User: What chemical problem does this site on the DUF1330 domain-containing protein from Betaproteobacteria pose for a nanobody?

Reply: It mixes nonpolar side chains with charges of both signs, across helix, strand and loop. A binder has to cover greasy surface without leaving charged groups stranded away from water or a partner. All structures and binding effects here are computed predictions, not experimental findings.

User: The target sequence is: MSVKIIGLIRLKDPAAFETYRSQVGATVERYRGSIVARGAVDKTWWNELPCAPFEAYVELSFPSAEDADRWATSPEYQALVPVRTAAMDLMLFRVVG

The starting nanobody is: QVQLQESGGGLVQAGGSLRLSCTVSGRILGSYLIGWFRQAAGKGREFVAAMIWRGDKTYHTDSVKGRFTISKDSAKNTMYLQMNSLKPEDTAVYYCAHYRWWGSFTKAEEYTNWGQGTQVTVSS

Predicted complex (target, then binder):
Amino acid sequence: MSVKIIGLIRLKDPAAFETYRSQVGATVERYRGSIVARGAVDKTWWNELPCAPFEAYVELSFPSAEDADRWATSPEYQALVPVRTAAMDLMLFRVVG
Amino acid sequence: QVQLQESGGGLVQAGGSLRLSCTVSGRILGSYLIGWFRQAAGKGREFVAAMIWRGDKTYHTDSVKGRFTISKDSAKNTMYLQMNSLKPEDTAVYYCAHYRWWGSFTKAEEYTNWGQGTQVTVSS
């Protein structure tokens, strides 16, 4: 069963964000995933969760939950965590459906 | 809708200083990044400097680094570009704009909500 991963991003450093973005796609593809959507928040109608504001979102797709887990824990992706942490505050989660 | 208005331009002698203002109005969700660009006669818009409103992170193009300083006054919703040691090559119309994320923050096409611009002229 394919799975989706949703990222909600509050940006801290646009230069670090460019570096992260230039490298993250290859790590996703290495583990059989793809980046299927990106966006910037244009309007918020309601915010009824106690959630800090975020400005961007990303959506990934993987053929299976196992592939997604392998990517998330992979040496290739984990090497990007320092620059990711400099670039953003991130909530990243997997959904089924 | 974010709206931006520049002010503070003028005529100044080489070596002088000038402070530009970018006043932000309207609603902005979360943090925002405001960039300064300049356009010399017959040229495209060139990235000058940028700042994230949520923090103190700033960026400058190499030719202005050490001479220009970007800052903010949150009470006035205003961002400033302090320009010191001005050179004739700094002569341009200066614009501020709102970065839309996901592209290079140094590229003008990744910005929206441009102000009207303010002229800076540096005489030799």

Numbering runs sequentially along each chain, not by an antibody scheme. How do they meet?

Reply: The binder's W102, in CDR3, lies against target I9, F17, R21, R38, G39, A56 and V58. Binder residues from all three CDRs gather around target P14. Each trial is compared with the parent sequence, the best design so far.

User: The first trial swaps binder residues: G30R in CDR1, with S104L and F105L in CDR3. What happens?

Reply: G30 grazes target P53 and E55, S104 hydrogen-bonds to E18, and F105 rests on P14, A15 and E18, with a backbone hydrogen bond to E18. The trio is predicted to weaken binding. No reliable pose emerges, and no single swap can be blamed.

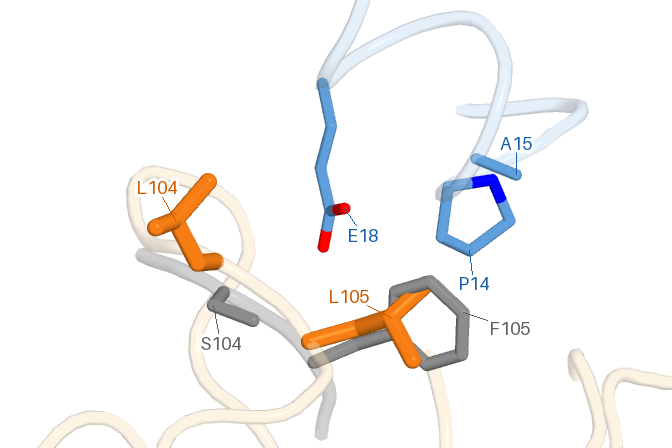
F105L and S104L beside target P14, A15 and E18, with old side chains gray, new ones orange and target residues blue. These views use one predicted model apiece and draw its polar contacts as dashes; some don't hold up in repeat predictions, and the text doesn't count them.

User: What about S104L alone?

Reply: It removes the hydroxyl that bonds to target E18, and the variant is expected to be a weaker binder. Its placement is uncertain, but in this parent leucine may not make up for the lost bond.

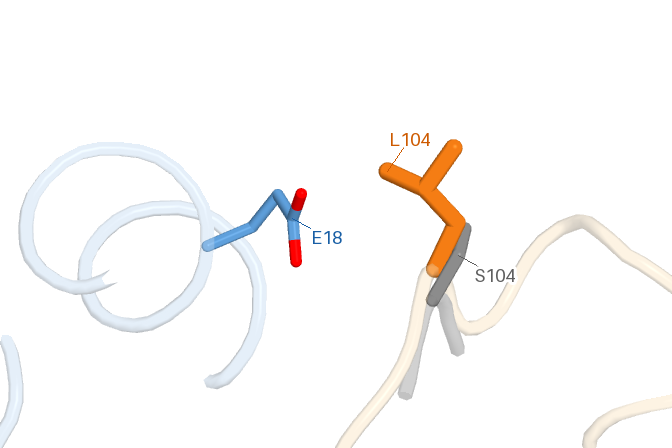
S104L beside target E18.

User: And L29P in CDR1 with I52M in CDR2?

Reply: L29 brushes target E55, while I52 sits against K12 and P14. The pair is predicted to be advantageous and enters the parent sequence. P29 has no lasting contact, M52 keeps P14, and binder S31 gains a hydrogen bond to E55. Binder Y59 loses target A15, and G103 its backbone bond to target R21. Proline may stiffen CDR1, or flexible methionine may fit better, but the effects cannot be separated.

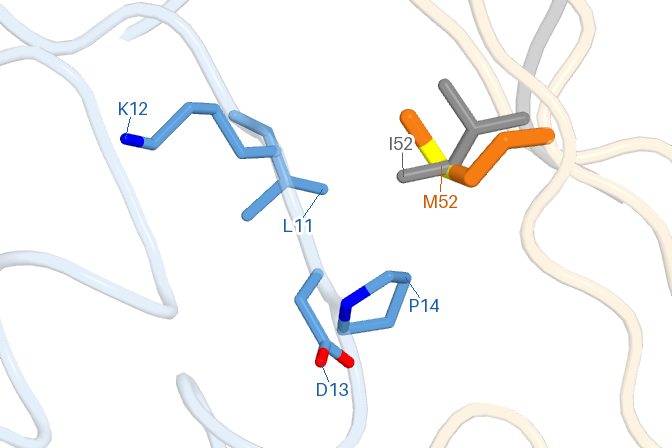
I52M with target L11, K12, D13 and P14.

User: What does Y99R do in CDR3?

Reply: Y99 only skims target P14 and R21. Replacing it is predicted to be damaging. No dependable pose forms; perhaps the ring supports the loop, or the new positive charge sits poorly near R21.

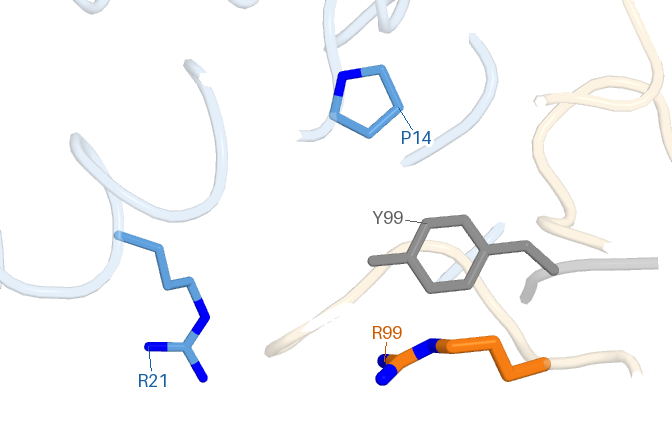
Y99R near target P14 and R21.

User: Suppose Y32V in CDR1 comes with W101L and S104L.

Reply: Y32 has no regular target partner, W101 leans on L11, and S104 bonds to E18. Together the swaps are predicted to strengthen binding, and all three carry forward. V32 stays clear, L101 reaches target L11, A40 and E55, and L104 lies against E18. Binder G103 regains its bond to R21. Since S104L alone went the other way, its effect seems to depend on the surrounding sequence, or the other swaps outweigh it.

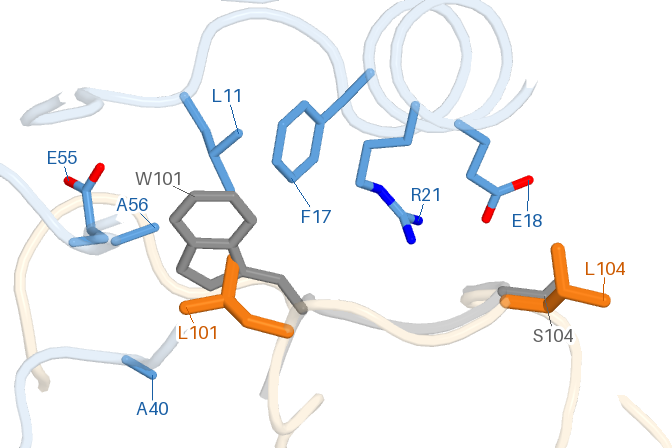
W101L and S104L among target L11, F17, E18, R21, A40, E55 and A56.

User: How does T106F in CDR3 fare?

Reply: T106 makes no consistent contact with the target. A weaker binder is expected from this swap. F106 merely grazes target E18, so the ring probably adds greasy bulk with little to bury it against.

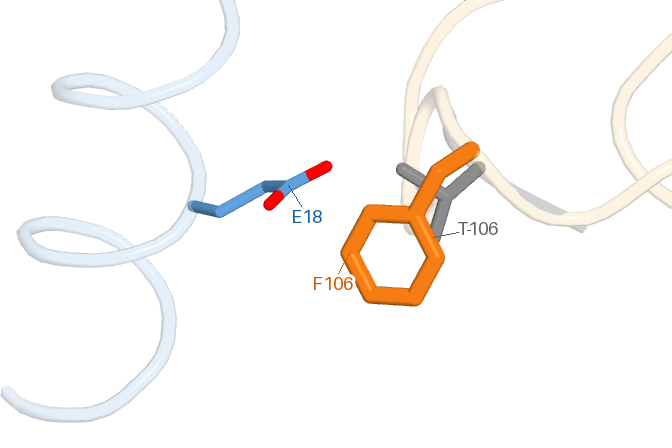
T106F near target E18.

User: What if T106F is paired with Y59L in CDR2?

Reply: Y59 hydrogen-bonds to target D13 and rests on P14, while T106 is free. This combination is predicted to weaken binding. L59 keeps P14 but cannot bond to D13, F106 finds no partner, and binder L101 loses target L11. T106F is unfavorable alone, so leucine's share is unclear.

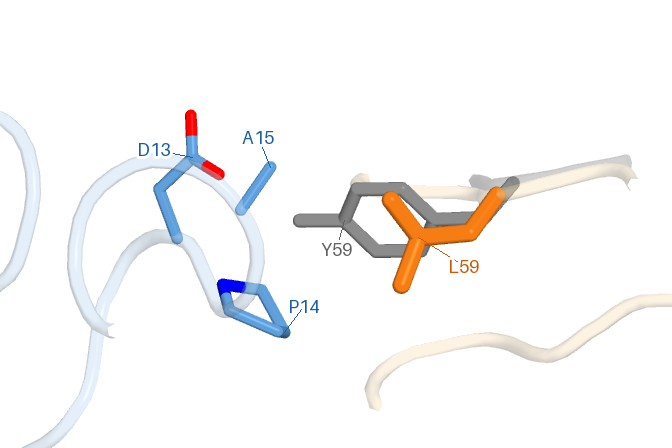
Y59L beside target D13, P14 and A15.

User: What comes of F105Y?

Reply: F105 covers target P14, A15 and E18, and its backbone bonds to E18. The added hydroxyl is predicted to be damaging. Y105 retains all those contacts, though binder L101 slips off target L11. The local contacts do not explain the result.

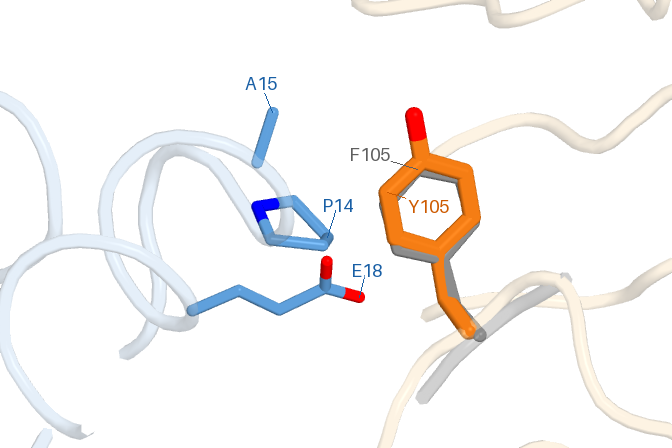
F105Y against target P14, A15 and E18.

User: And three adjacent CDR3 swaps, F105I, T106F and K107S?

Reply: Only F105 engages the target, at P14, A15 and E18. This variant is expected to be a weaker binder. I105 preserves those contacts, F106 brushes E18, and S107 stays unengaged. T106F may contribute, given its result alone.

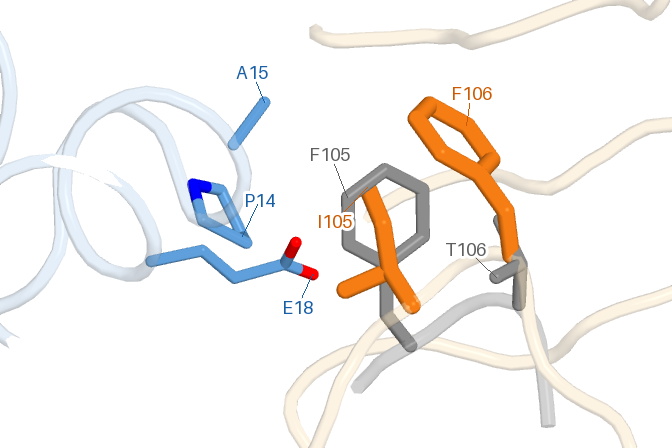
F105I and T106F with target P14, A15 and E18.

User: How about L33S in CDR1, M52I and L104F?

Reply: L33 touches target P14, M52 now lies on both L11 and P14, and L104 meets E18. The set is predicted to weaken binding severely. There is no trustworthy pose to inspect. Shortening two side chains around P14 could strip away its nonpolar cover, although L104F may also matter.

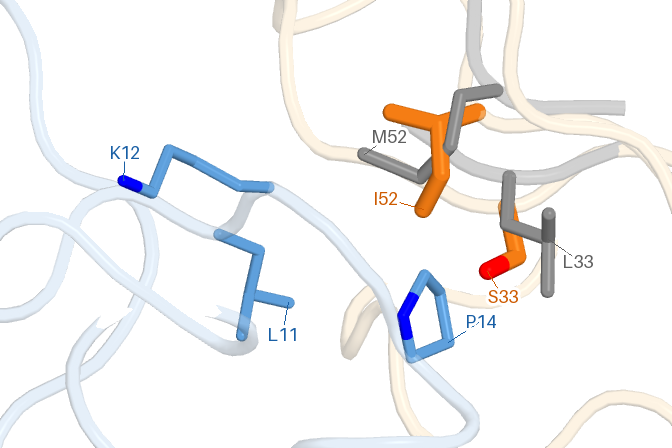
M52I and L33S near target L11, K12 and P14, with the variant laid onto the earlier design's pose.

User: What does F105I do by itself?

Reply: It replaces the ring lying over target P14, A15 and E18, and is predicted to be damaging. I105 hardly reaches P14. Binder Y59 also loses P14, while W102 loses target I9 and a backbone bond to R21. In this parent, the smaller side chain apparently fills the space less well.

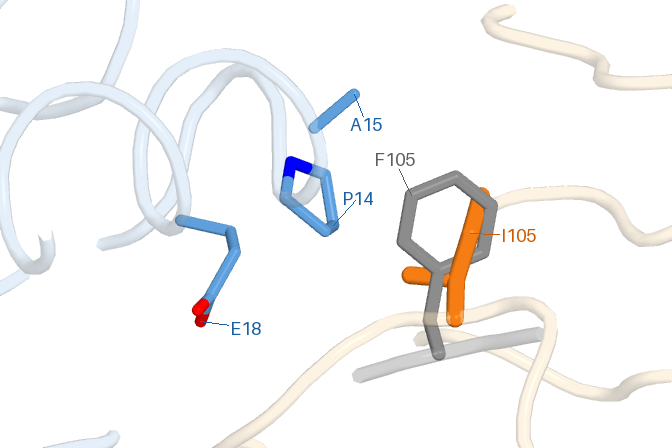
F105I beside target P14, A15 and E18.

User: Take G30T, L104F and F105Y together.

Reply: G30 skims target E55, L104 lies on E18, and F105 spans P14, A15 and E18. The predicted effect is to weaken binding. T30 brushes P53 and E55, and both new rings keep their predecessors' contacts. The contacts offer little explanation, though F105Y is also unfavorable alone.

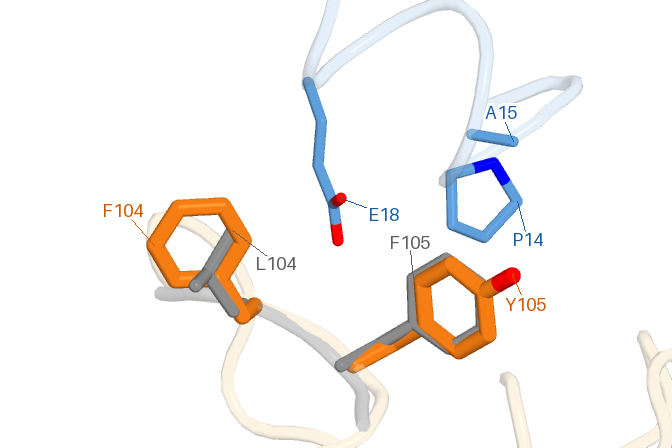
F105Y and L104F with target P14, A15 and E18.

User: What happens with Y59R?

Reply: Tyrosine supplies a hydrogen bond to target D13 and a surface against P14. With arginine, the nanobody is expected to be a weaker binder. R59 forms a salt bridge with D13 but leaves P14, and binder L101 loses target L11. A charge pair competing with water may not repay the lost packing.

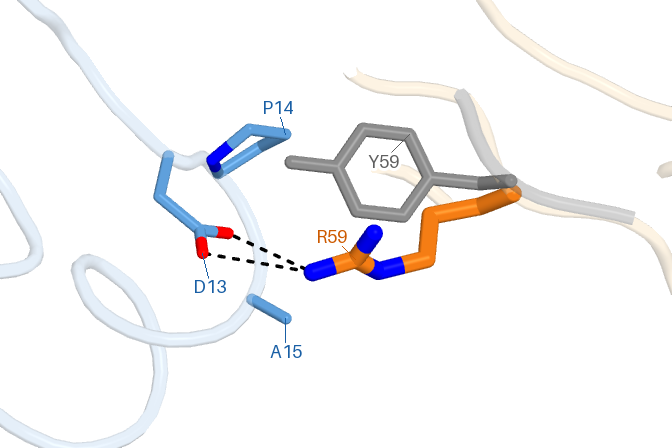
Y59R near target D13, P14 and A15.

User: And M52L?

Reply: M52 spans target L11 and P14. Leucine here is predicted to weaken binding. It keeps only P14, and binder L101 also loses L11. Methionine's longer, unbranched chain probably reaches into this patch more easily.

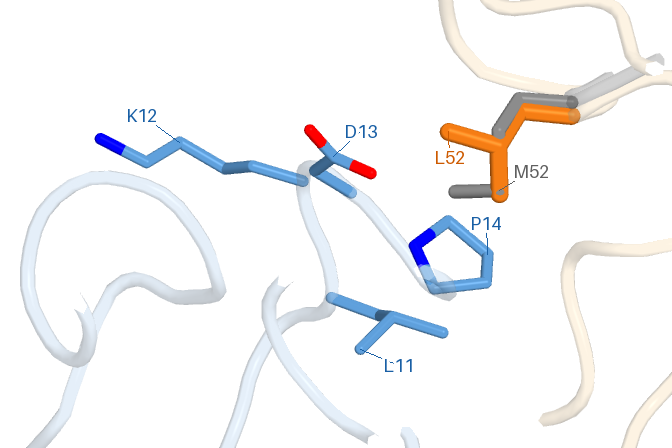
M52L with target L11, K12, D13 and P14.

User: What about S31V, M52R and W102F?

Reply: S31 has no persistent contact in this parent, and M52 covers target L11 and P14. W102 nestles among I9, F17, R21, R38, G39, A56 and V58, hydrogen-bonding to R21 and G39. The combination is predicted to be highly damaging, with no credible pose. Phenylalanine is smaller and lacks tryptophan's ring NH, while arginine brings charge to a nonpolar patch. Either could be responsible, and S31V is not excluded.

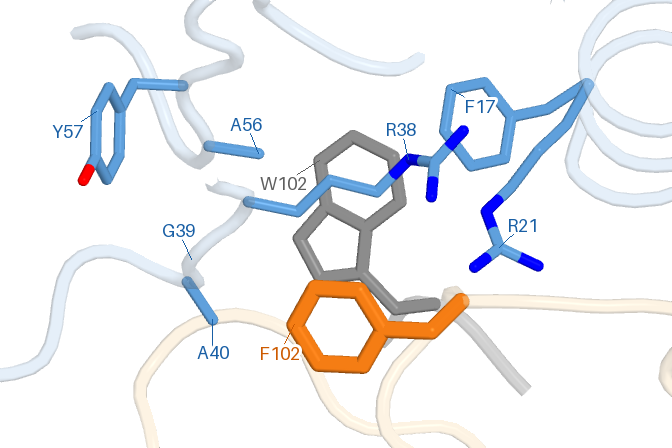
W102F among target F17, R21, R38, G39, A40, A56 and Y57.

User: How do G30K, S31Y and F105H fare?

Reply: G30 grazes target E55, S31 is unengaged, and F105 covers P14, A15 and E18. A much weaker binder is expected. The complex has no reliable arrangement, so crowding in CDR1 and a more polar ring at 105 are only possible causes.

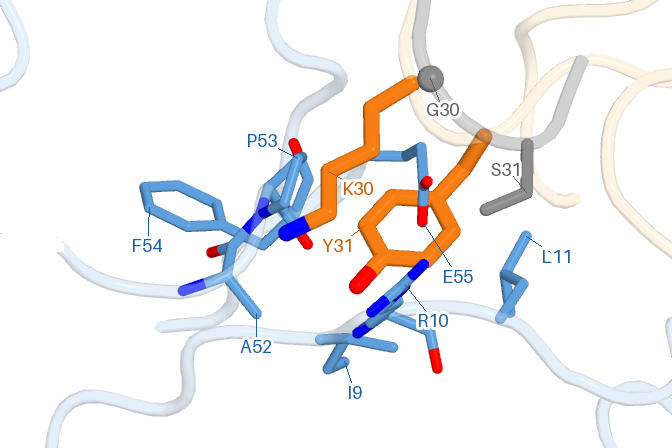
S31Y and G30K near target I9, R10, L11 and A52 through E55, with the variant laid onto the earlier design's pose.

User: And R27T in CDR1, with M52Y and G103S?

Reply: R27 has no stable target contact, M52 lies on L11 and P14, and the backbone of G103 bonds to R21. These swaps are predicted to weaken binding sharply. T27 stays clear, Y52 touches L11, D13 and P14, and S103 only brushes E18 and R21. Binder R54 loses its packing on target R10 and its bond to the L11 backbone. The bulky ring may displace R54, or CDR3 may need glycine's flexibility.

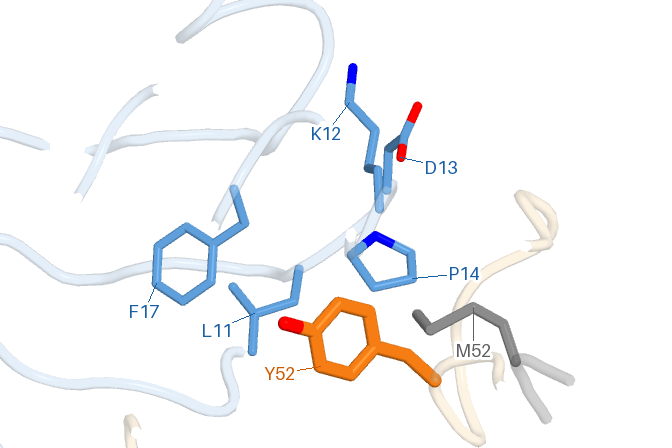
M52Y with target L11, K12, D13, P14 and F17.

User: What follows from T58A and Y59L in CDR2, plus R100I in CDR3?

Reply: T58 has no regular partner, Y59 engages target D13 and P14, and R100 skims A40. This design is expected to be a much stronger binder and becomes the parent sequence. The pose shifts: A58 grazes P14, L59 lies on A15 and E18, and I100 still skims A40. Binder K57 gains target P14, W102 gains L11, and L101 makes a backbone bond to R38. In exchange, L33 leaves P14, and L101 leaves L11 and A40. Removing a positive charge near target R38 may help the binder resettle, but no swap is isolated.

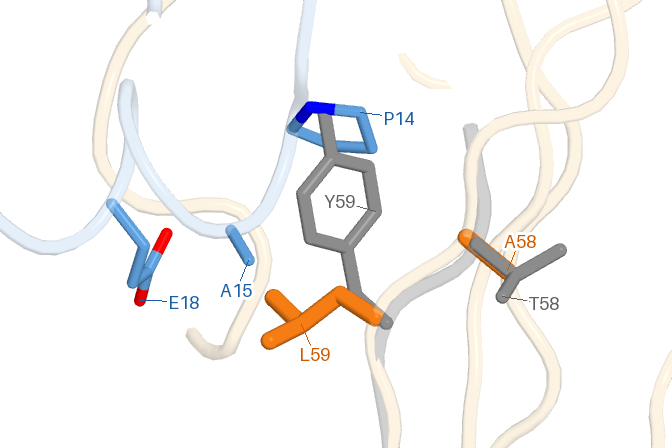
Y59L and T58A near target P14, A15 and E18, with the old binder laid onto the new pose.

User: What does F105I do in this parent?

Reply: F105 now touches target L11, P14, F17 and E18, with its backbone bonded to E18. The swap is predicted to be advantageous and is kept. I105 packs against P14 and F17 and retains that bond, while binder W102 regains its backbone bond to target R21. The same swap was unfavorable earlier, so the shifted pose probably leaves a space better suited to a compact side chain.

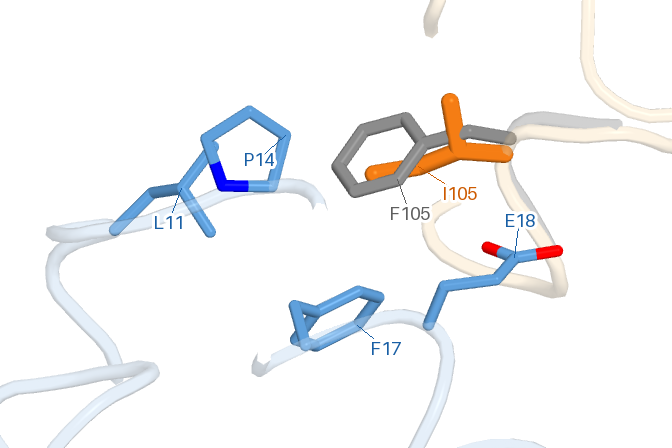
F105I among target L11, P14, F17 and E18.

User: Which design is best overall?

Reply: The one just reached, carrying L29P, Y32V, I52M, T58A, Y59L, R100I, W101L, S104L and F105I. It is expected to be a far stronger binder than the start, and its modelled interface is confident.

Its sequence is: QVQLQESGGGLVQAGGSLRLSCTVSGRIPGSVLIGWFRQAAGKGREFVAAMMWRGDKALHTDSVKGRFTISKDSAKNTMYLQMNSLKPEDTAVYYCAHYILWGLITKAEEYTNWGQGTQVTVSS

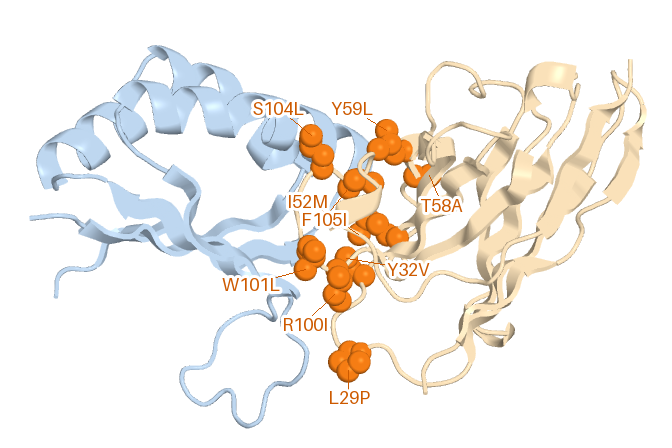
The whole final complex, with the target pale blue, the binder pale orange and side chains that differ from the start as orange spheres.

User: So what does this target want from a binder?

Reply: The predictions favor a nonpolar center with polar contacts around it. Binder W102 supplies a large ring against target I9, L11, F17, A40, E55 and A56, though it is never swapped alone. Flexible M52 covers L11, K12 and P14. Aliphatic L59, L104 and I105 line the target helix running from P14 to S22, while I100 meets A40 and V32 meets E55.

On the polar side, the binder's backbone bonds to target R38 at position 101, R21 at 102, and E18 at 105 and 106. The small, polar T106 adds another bond to E18. Binder R54 forms a salt bridge with target E55 and bonds to the L11 backbone, despite lying near the like charge of R10, and binder E110 pairs with target R38.

In the parents where they are tried, the predictions disfavor arginine at binder positions 59 and 99, leucine at 52, tyrosine at 105 and phenylalanine at 106. They also favor matching side-chain size to the current pose: position 105 prefers phenylalanine before the shift and isoleucine after it.